Student: The target is acyl carrier protein from Gammaproteobacteria: MLAQETVLDKLREWMEELFEIAPEEVQLESNLASDLDVDSIDAIDLVVKIKELTGKQVNPEDFKNVRTVQDVVVVIQNMSAA

The starting binder is a nanobody: EVQLVESGGGLVQPGGSLTLSCAASGSTSGIDIMAWYRQAPGKKRELVAGIDSGGSAKYMDSVKGRFTISRDNAKNSVYLQMNSLRAEDTAVYYCAAFEFFEDTIFYGEEYWGQGTLVTVSS

The predicted pose of the binder on its target:
Amino acid sequence: MLAQETVLDKLREWMEELFEIAPEEVQLESNLASDLDVDSIDAIDLVVKIKELTGKQVNPEDFKNVRTVQDVVVVIQNMSAA
Amino acid sequence: EVQLVESGGGLVQPGGSLTLSCAASGSTSGIDIMAWYRQAPGKKRELVAGIDSGGSAKYMDSVKGRFTISRDNAKNSVYLQMNSLRAEDTAVYYCAAFEFFEDTIFYGEEYWGQGTLVTVSS
Repeated sequence: MLAQETVLDKLREWMEELFEIAPEEVQLESNLASDLDVDSIDAIDLVVKIKELTGKQVNPEDFKNVRTVQDVVVVIQNMSAA
Repeated sequence: EVQLVESGGGLVQPGGSLTLSCAASGSTSGIDIMAWYRQAPGKKRELVAGIDSGGSAKYMDSVKGRFTISRDNAKNSVYLQMNSLRAEDTAVYYCAAFEFFEDTIFYGEEYWGQGTLVTVSS
């Protein structure tokens, strides 16, 4: 199971690389849509990065209630533990 | 179930143009986003362009101004017009389609084509 800090660091890296979002704006409480302006097209590419990191198939049900950075961290941690 | 079929790949000279096409069939009424990804040998798959059902498009930085994504909702098809092609554009191009959950930016279902090869070489 990946540590929260490790997962958050990866998310910050991806947010900067893919969406040009400054790493310091990416906090656990940040809302993906309203705070970071991540839209549905952006979200697709983020899921691709998650698959690459974990090496596992994404279960769409795990993302059904995801709204914040913390929610994404929890999903990645759960995928890593399984 | 949705099936995606790509076409239009081939060999082209630098500076040339190609149009890729992708047709979706099956249970297509739920598709929200269609997109093109590419994967060069030894590289990770990367998003080239995506387009929503309303026609709003996004592009990776290296293709902005050269590639245009478009969509025909009546035909359930997405197109990628590739202009000013460079050797670095050589890759297998994959069509993708996504269905979204209500009230989220994350998709619930994803569908992928088998890919079409684009080779840019003199």

How does it sit?

Tutor: Every structure and outcome here is a prediction, not a measurement. Numbering runs sequentially along each chain. In the binder's CDR3, I105 and F106 cover a hydrophobic patch around target L32 and A43, while F98, F100 and Y107 gather around target I44, joined by I33 from CDR1. Binder K58, in CDR2, forms salt bridges with target D39 and D42.

Student: Binder S56, in CDR2, only grazes target I41. Is binding lost with S56R?

Tutor: No, it's predicted to be preserved, and the running best stays. The variant can't be placed reliably, so contacts offer no explanation.

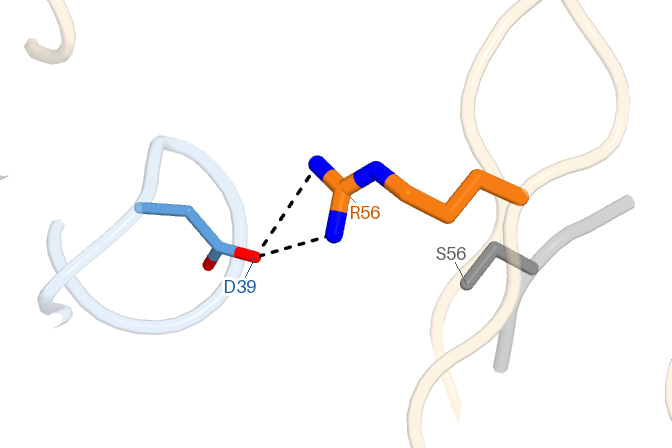
S56R near target D39, with the old side chain gray, the new one orange and target residues blue. Here and below, any dashes link polar atoms that lie close in one sampled model; the discussion ignores those that don't recur across predictions.

Student: Binder I105 lies against target L32, V38, D39 and A43. Is I105M an improvement over the running best?

Tutor: No, it's modelled as on par and isn't kept. Methionine retains all those contacts except A43, so another flexible hydrophobic chain probably does much the same job.

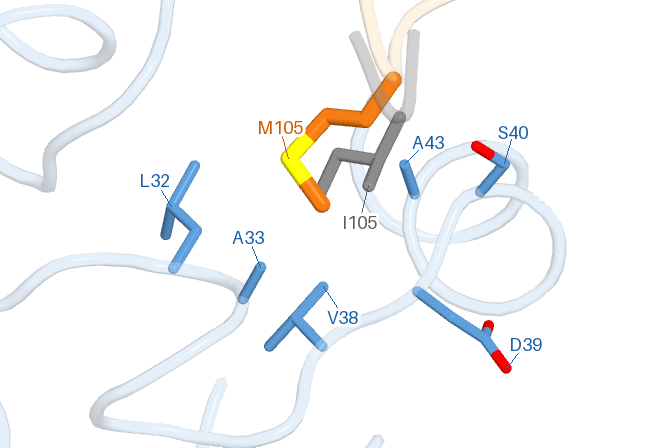
I105M with target L32, V38, D39 and A43.

Student: Binder E110, in CDR3, forms a salt bridge with target K51. Does E110Y hurt or help?

Tutor: It hurts predicted binding and is dropped. No dependable pose emerges, but removing the negative charge opposite that lysine is a plausible cause.

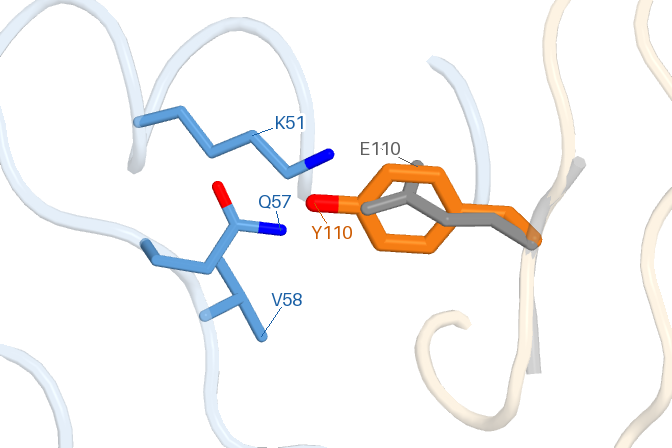
E110Y laid onto the earlier design's pose, near target K51, Q57 and V58.

Student: Binder F100 touches target S40 and I44. Is binding lost with F100G?

Tutor: No, computed binding holds, and the running best is unchanged. Glycine makes no lasting contact, but binder T104 now meets target K64, and the backbone of binder I105 hydrogen-bonds to target S40. These may offset the missing ring.

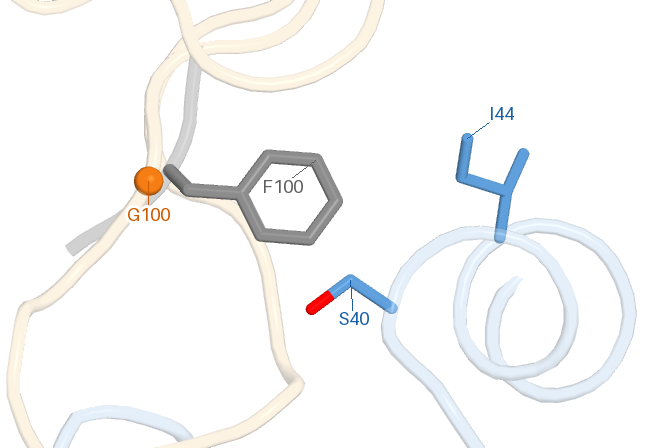
F100G with target S40 and I44.

Student: Binder F98 rests on target I44. Does F98V improve on the running best?

Tutor: No, it's a predicted step backward. The pose is uncertain, though valine may be too short to cover I44 as the ring does.

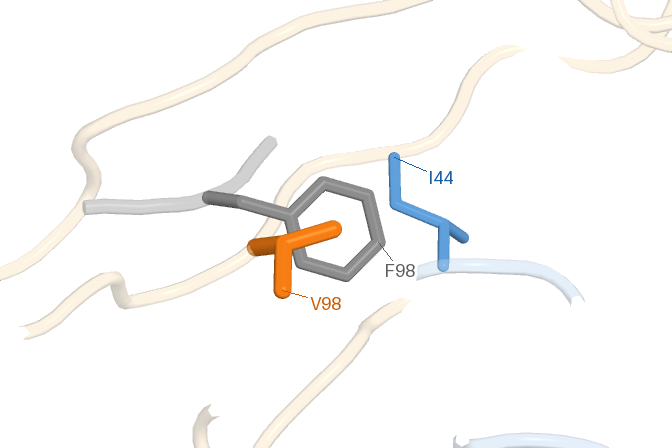
F98V beside target I44.

Student: Binder Y107 contacts target I44 and V47. Say whether Y107V hurts or helps.

Tutor: Neither, by prediction, so tyrosine stays. Valine keeps I44 and loses V47, while binder Y37 gains a hydrogen bond to target D45. The large ring seems dispensable here.

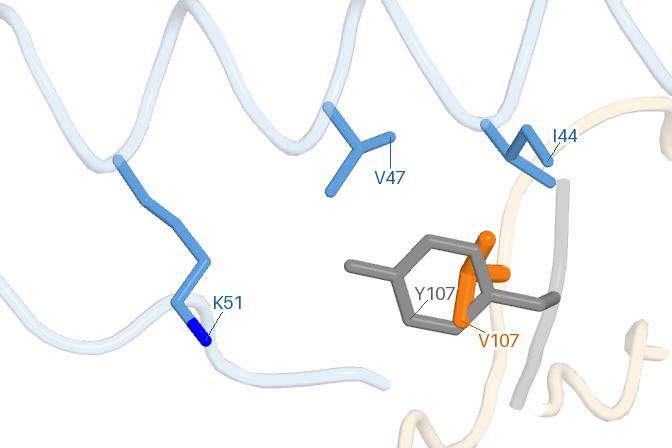
Y107V with target I44, V47 and K51.

Student: Binder G50, in CDR2, scarcely reaches target I41. Is binding lost with G50I?

Tutor: No, it's expected to be preserved, and glycine stays. Isoleucine does settle against I41, a reminder that an added contact need not improve a design.

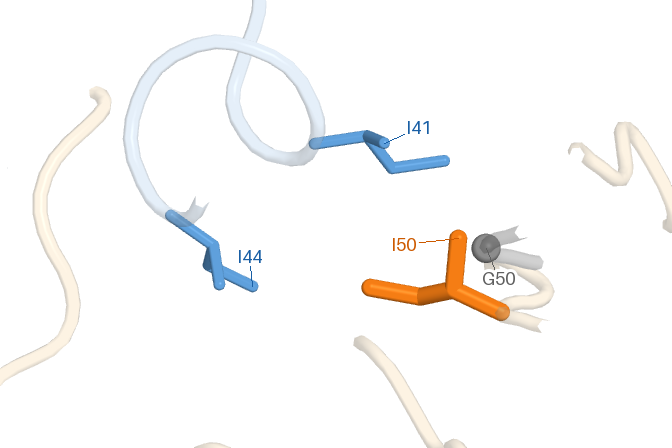
G50I with target I41 and I44.

Student: Binder K58 touches target I41 besides pairing with D39 and D42. Binder T104, in CDR3, skims target F63, K64, V66 and R67. Is K58H/T104W an improvement?

Tutor: No, it's computed as a step backward, with no trustworthy pose. Mostly uncharged histidine may forfeit the salt bridges, and tryptophan may crowd its neighbours, but the two effects can't be separated.

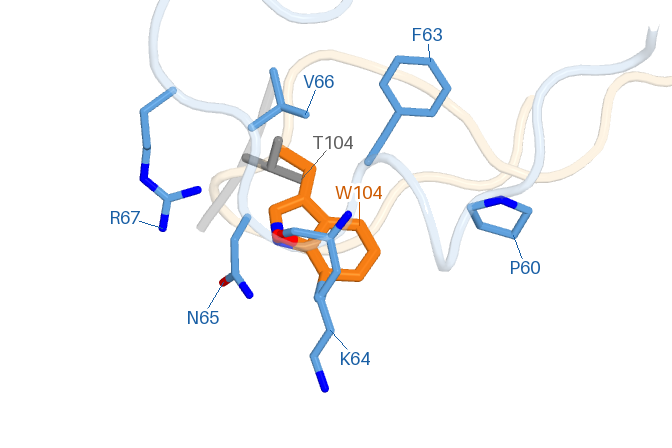
T104W with target F63, K64, V66 and R67.

Student: Back to binder F100, on target S40 and I44. Does F100L hurt or help?

Tutor: It helps predicted binding greatly and becomes the running best. Leucine keeps only S40, while binder Y107 gains target P60, binder K44 meets target L53, and binder Y37 hydrogen-bonds to target D45. That bond also appears in neutral variants. Perhaps leucine lets the binder settle better than the ring does while supplying packing that glycine can't.

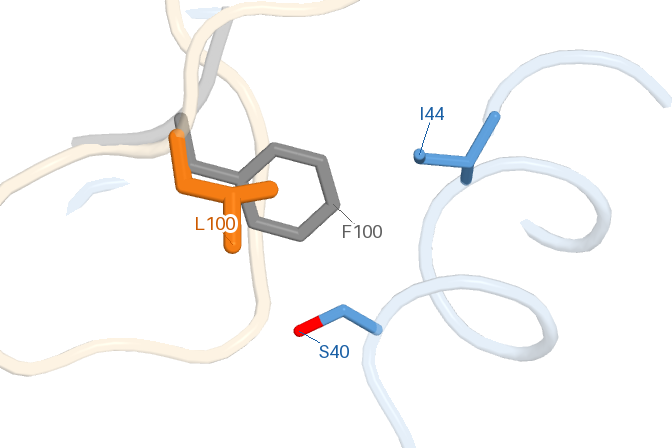
F100L with target S40 and I44.

Student: Binder S56 grazes target I41, and binder F98 rests on target I44. Is binding lost with S56R/F98Y?

Tutor: No, the prediction is a gain, and both mutations are carried forward. The new residues keep the same contacts, while binder Y37 loses target D45 and V48, and binder K44 loses target L53. The contacts don't explain the gain. S56R alone is neutral in the starting design, which hints at tyrosine or the combination, but the background differs.

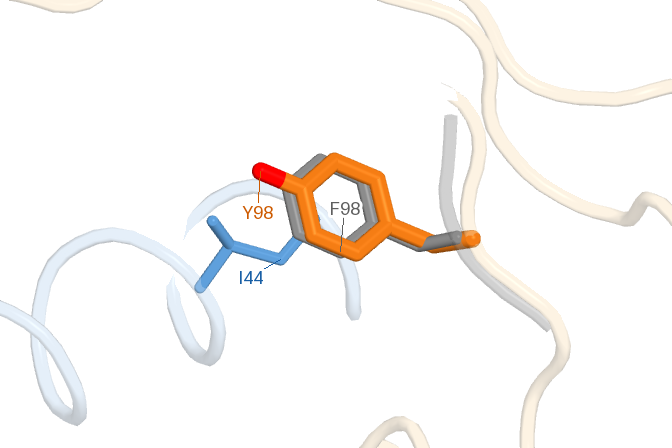
F98Y beside target I44.

Student: Binder K58 now lies against target D39 and I41, with salt bridges to D39 and D42. Is K58F an improvement?

Tutor: No, it's a large predicted step backward. Its placement is unresolved, but a nonpolar ring can't pair with two carboxylates, which likely matters.

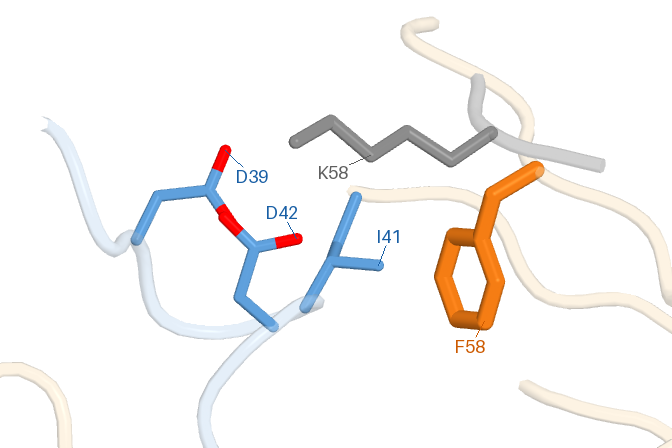
K58F with target D39, I41 and D42.

Student: Binder F106 nestles among target L32, A43, V47, F63 and V66. Say whether F106L hurts or helps.

Tutor: It hurts modelled binding badly. Leucine loses L32 and keeps the rest. Binder I105 trades target S40 for L32, and binder T104 hydrogen-bonds to the backbone of target V66. Despite these adjustments, the smaller side chain probably underfills the pocket.

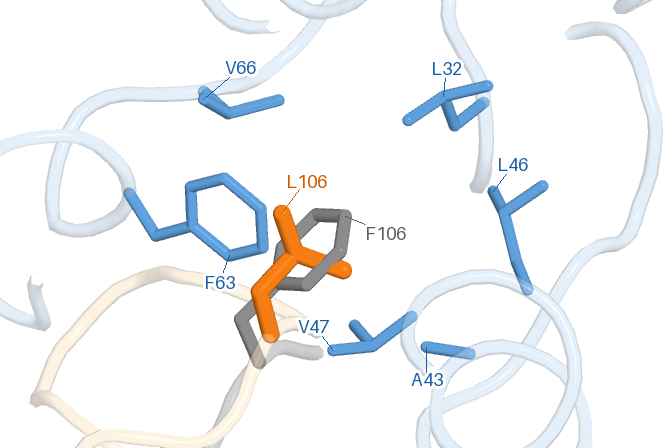
F106L among target L32, A43, V47, F63 and V66.

Student: Take binder K58 again, beside target I41 and paired with D39 and D42. Is binding lost with K58Y?

Tutor: Yes, predicted binding declines sharply. Tyrosine retains I41 but neither salt bridge. Together with K58F, this suggests that the site needs positive charge, for which a hydroxyl is no substitute.

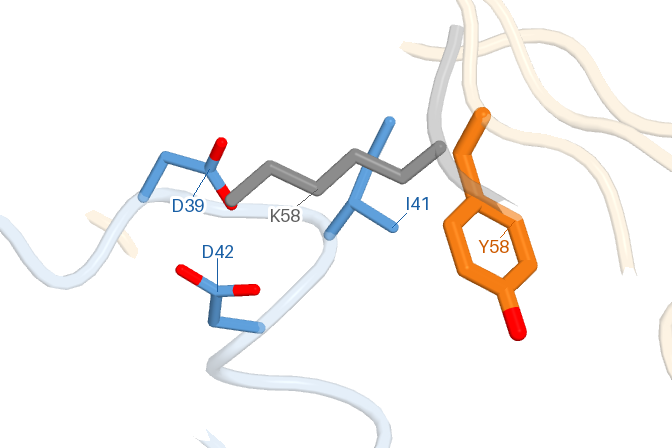
K58Y with target D39, I41 and D42.

Student: Binder G54, in CDR2, has no consistent target contact. Does G54S improve on the running best?

Tutor: No, it's computed as on par and isn't kept. Serine also stays clear of the target, which probably explains the indifference, although binder K58 loses its packing against target D39.

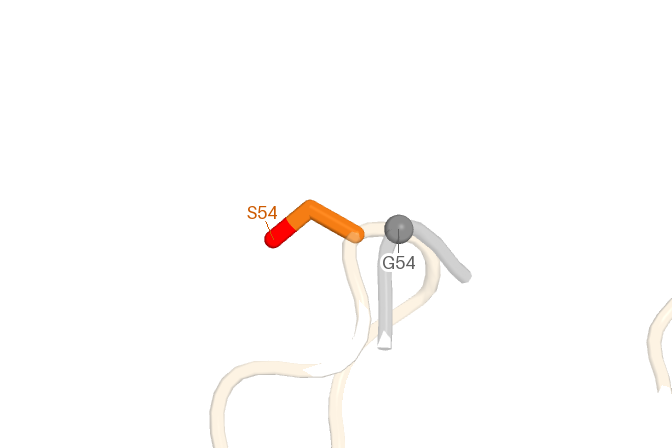
G54S, with no target residue close enough to draw.

Student: Binder T104 skims target F63, K64, V66 and R67. Does T104S hurt or help?

Tutor: It helps, by prediction, and joins the running best. Serine brushes the same residues except V66. Shedding a methyl group may ease the loop's fit, but such faint contacts don't establish a cause.

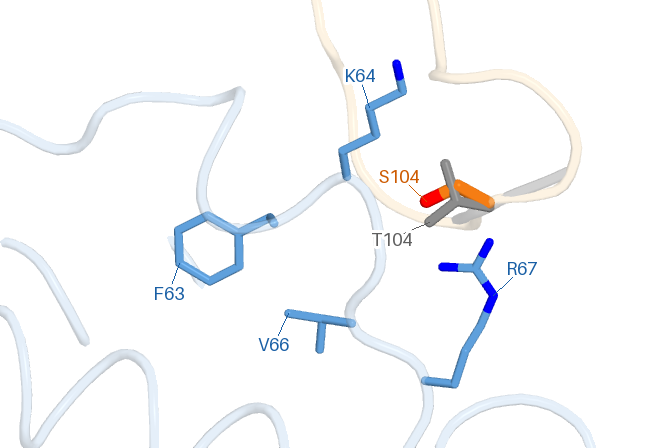
T104S with target F63, K64, V66 and R67.

Student: Binder F101 lies on target P60, E61 and K64, and binder S104 brushes target F63, K64 and R67. Is binding lost with F101Y/S104T?

Tutor: Yes, expected binding falls steeply. Tyrosine keeps the ring's contacts and adds a hydrogen bond to the backbone of target E61, while threonine again grazes V66. Undoing T104S probably costs something, so the loss can't be assigned to tyrosine alone.

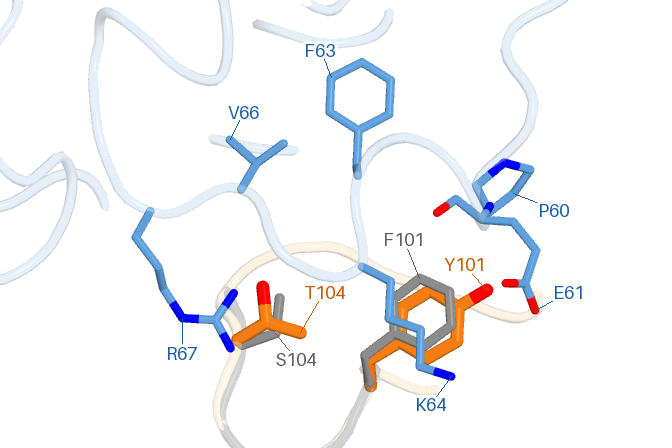
F101Y/S104T with target P60, E61, K64 and V66.

Student: Binder I105 covers target L32, V38, D39, S40 and A43, and binder F106 meets target L32, A43, V47, F63 and V66. Is I105Q/F106Y an improvement?

Tutor: No, it's a large computed step backward, without a reliable pose. Both mutations bring polar groups to a mostly hydrophobic surface, where shedding water is likely costly. Either or both could be responsible.

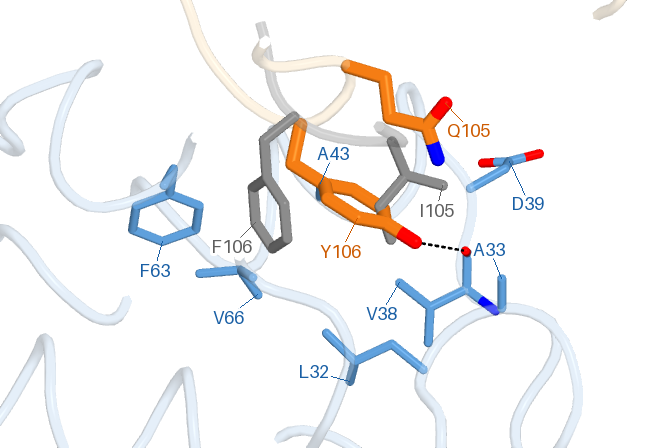
I105Q/F106Y with target L32, V38, A43, F63 and V66.

Student: Which design is best overall?

Tutor: The one carrying S56R/F98Y/F100L/T104S, predicted to bind far better than the start, with a confidently modelled interface: EVQLVESGGGLVQPGGSLTLSCAASGSTSGIDIMAWYRQAPGKKRELVAGIDSGGRAKYMDSVKGRFTISRDNAKNSVYLQMNSLRAEDTAVYYCAAYELFEDSIFYGEEYWGQGTLVTVSS

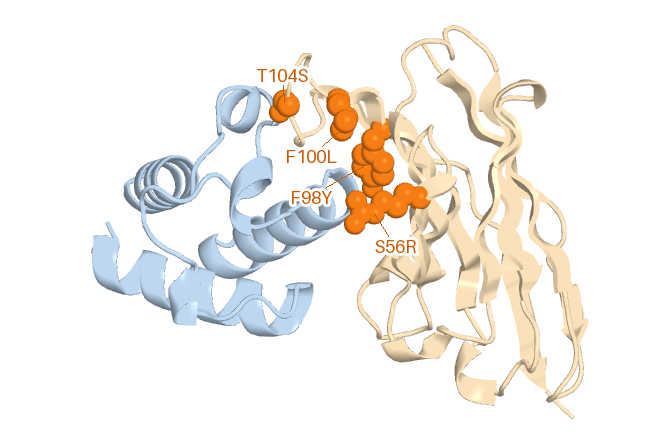
The final complex, with the target pale blue, the binder pale orange and side chains that differ from the start as orange spheres.

Student: What does this target want from a binder?

Tutor: The predictions favor two anchors: lysine at binder position 58, paired with target D39 and D42, and phenylalanine at 106, in the pocket of target L32, A43, V47, F63 and V66. In the final model, binder R56 adds another salt bridge to target D39.

Around these, they favor an aromatic ring at binder position 98 against target I44, leucine at 100 against target S40, a small serine at 104, and probably a hydrophobic chain at 105. Glutamate fares better than tyrosine at 110, while 50, 54 and 107 tolerate the mutations tried. They argue against removing the charge at 58, shrinking the rings at 98 or 106, or making 105 and 106 more polar together.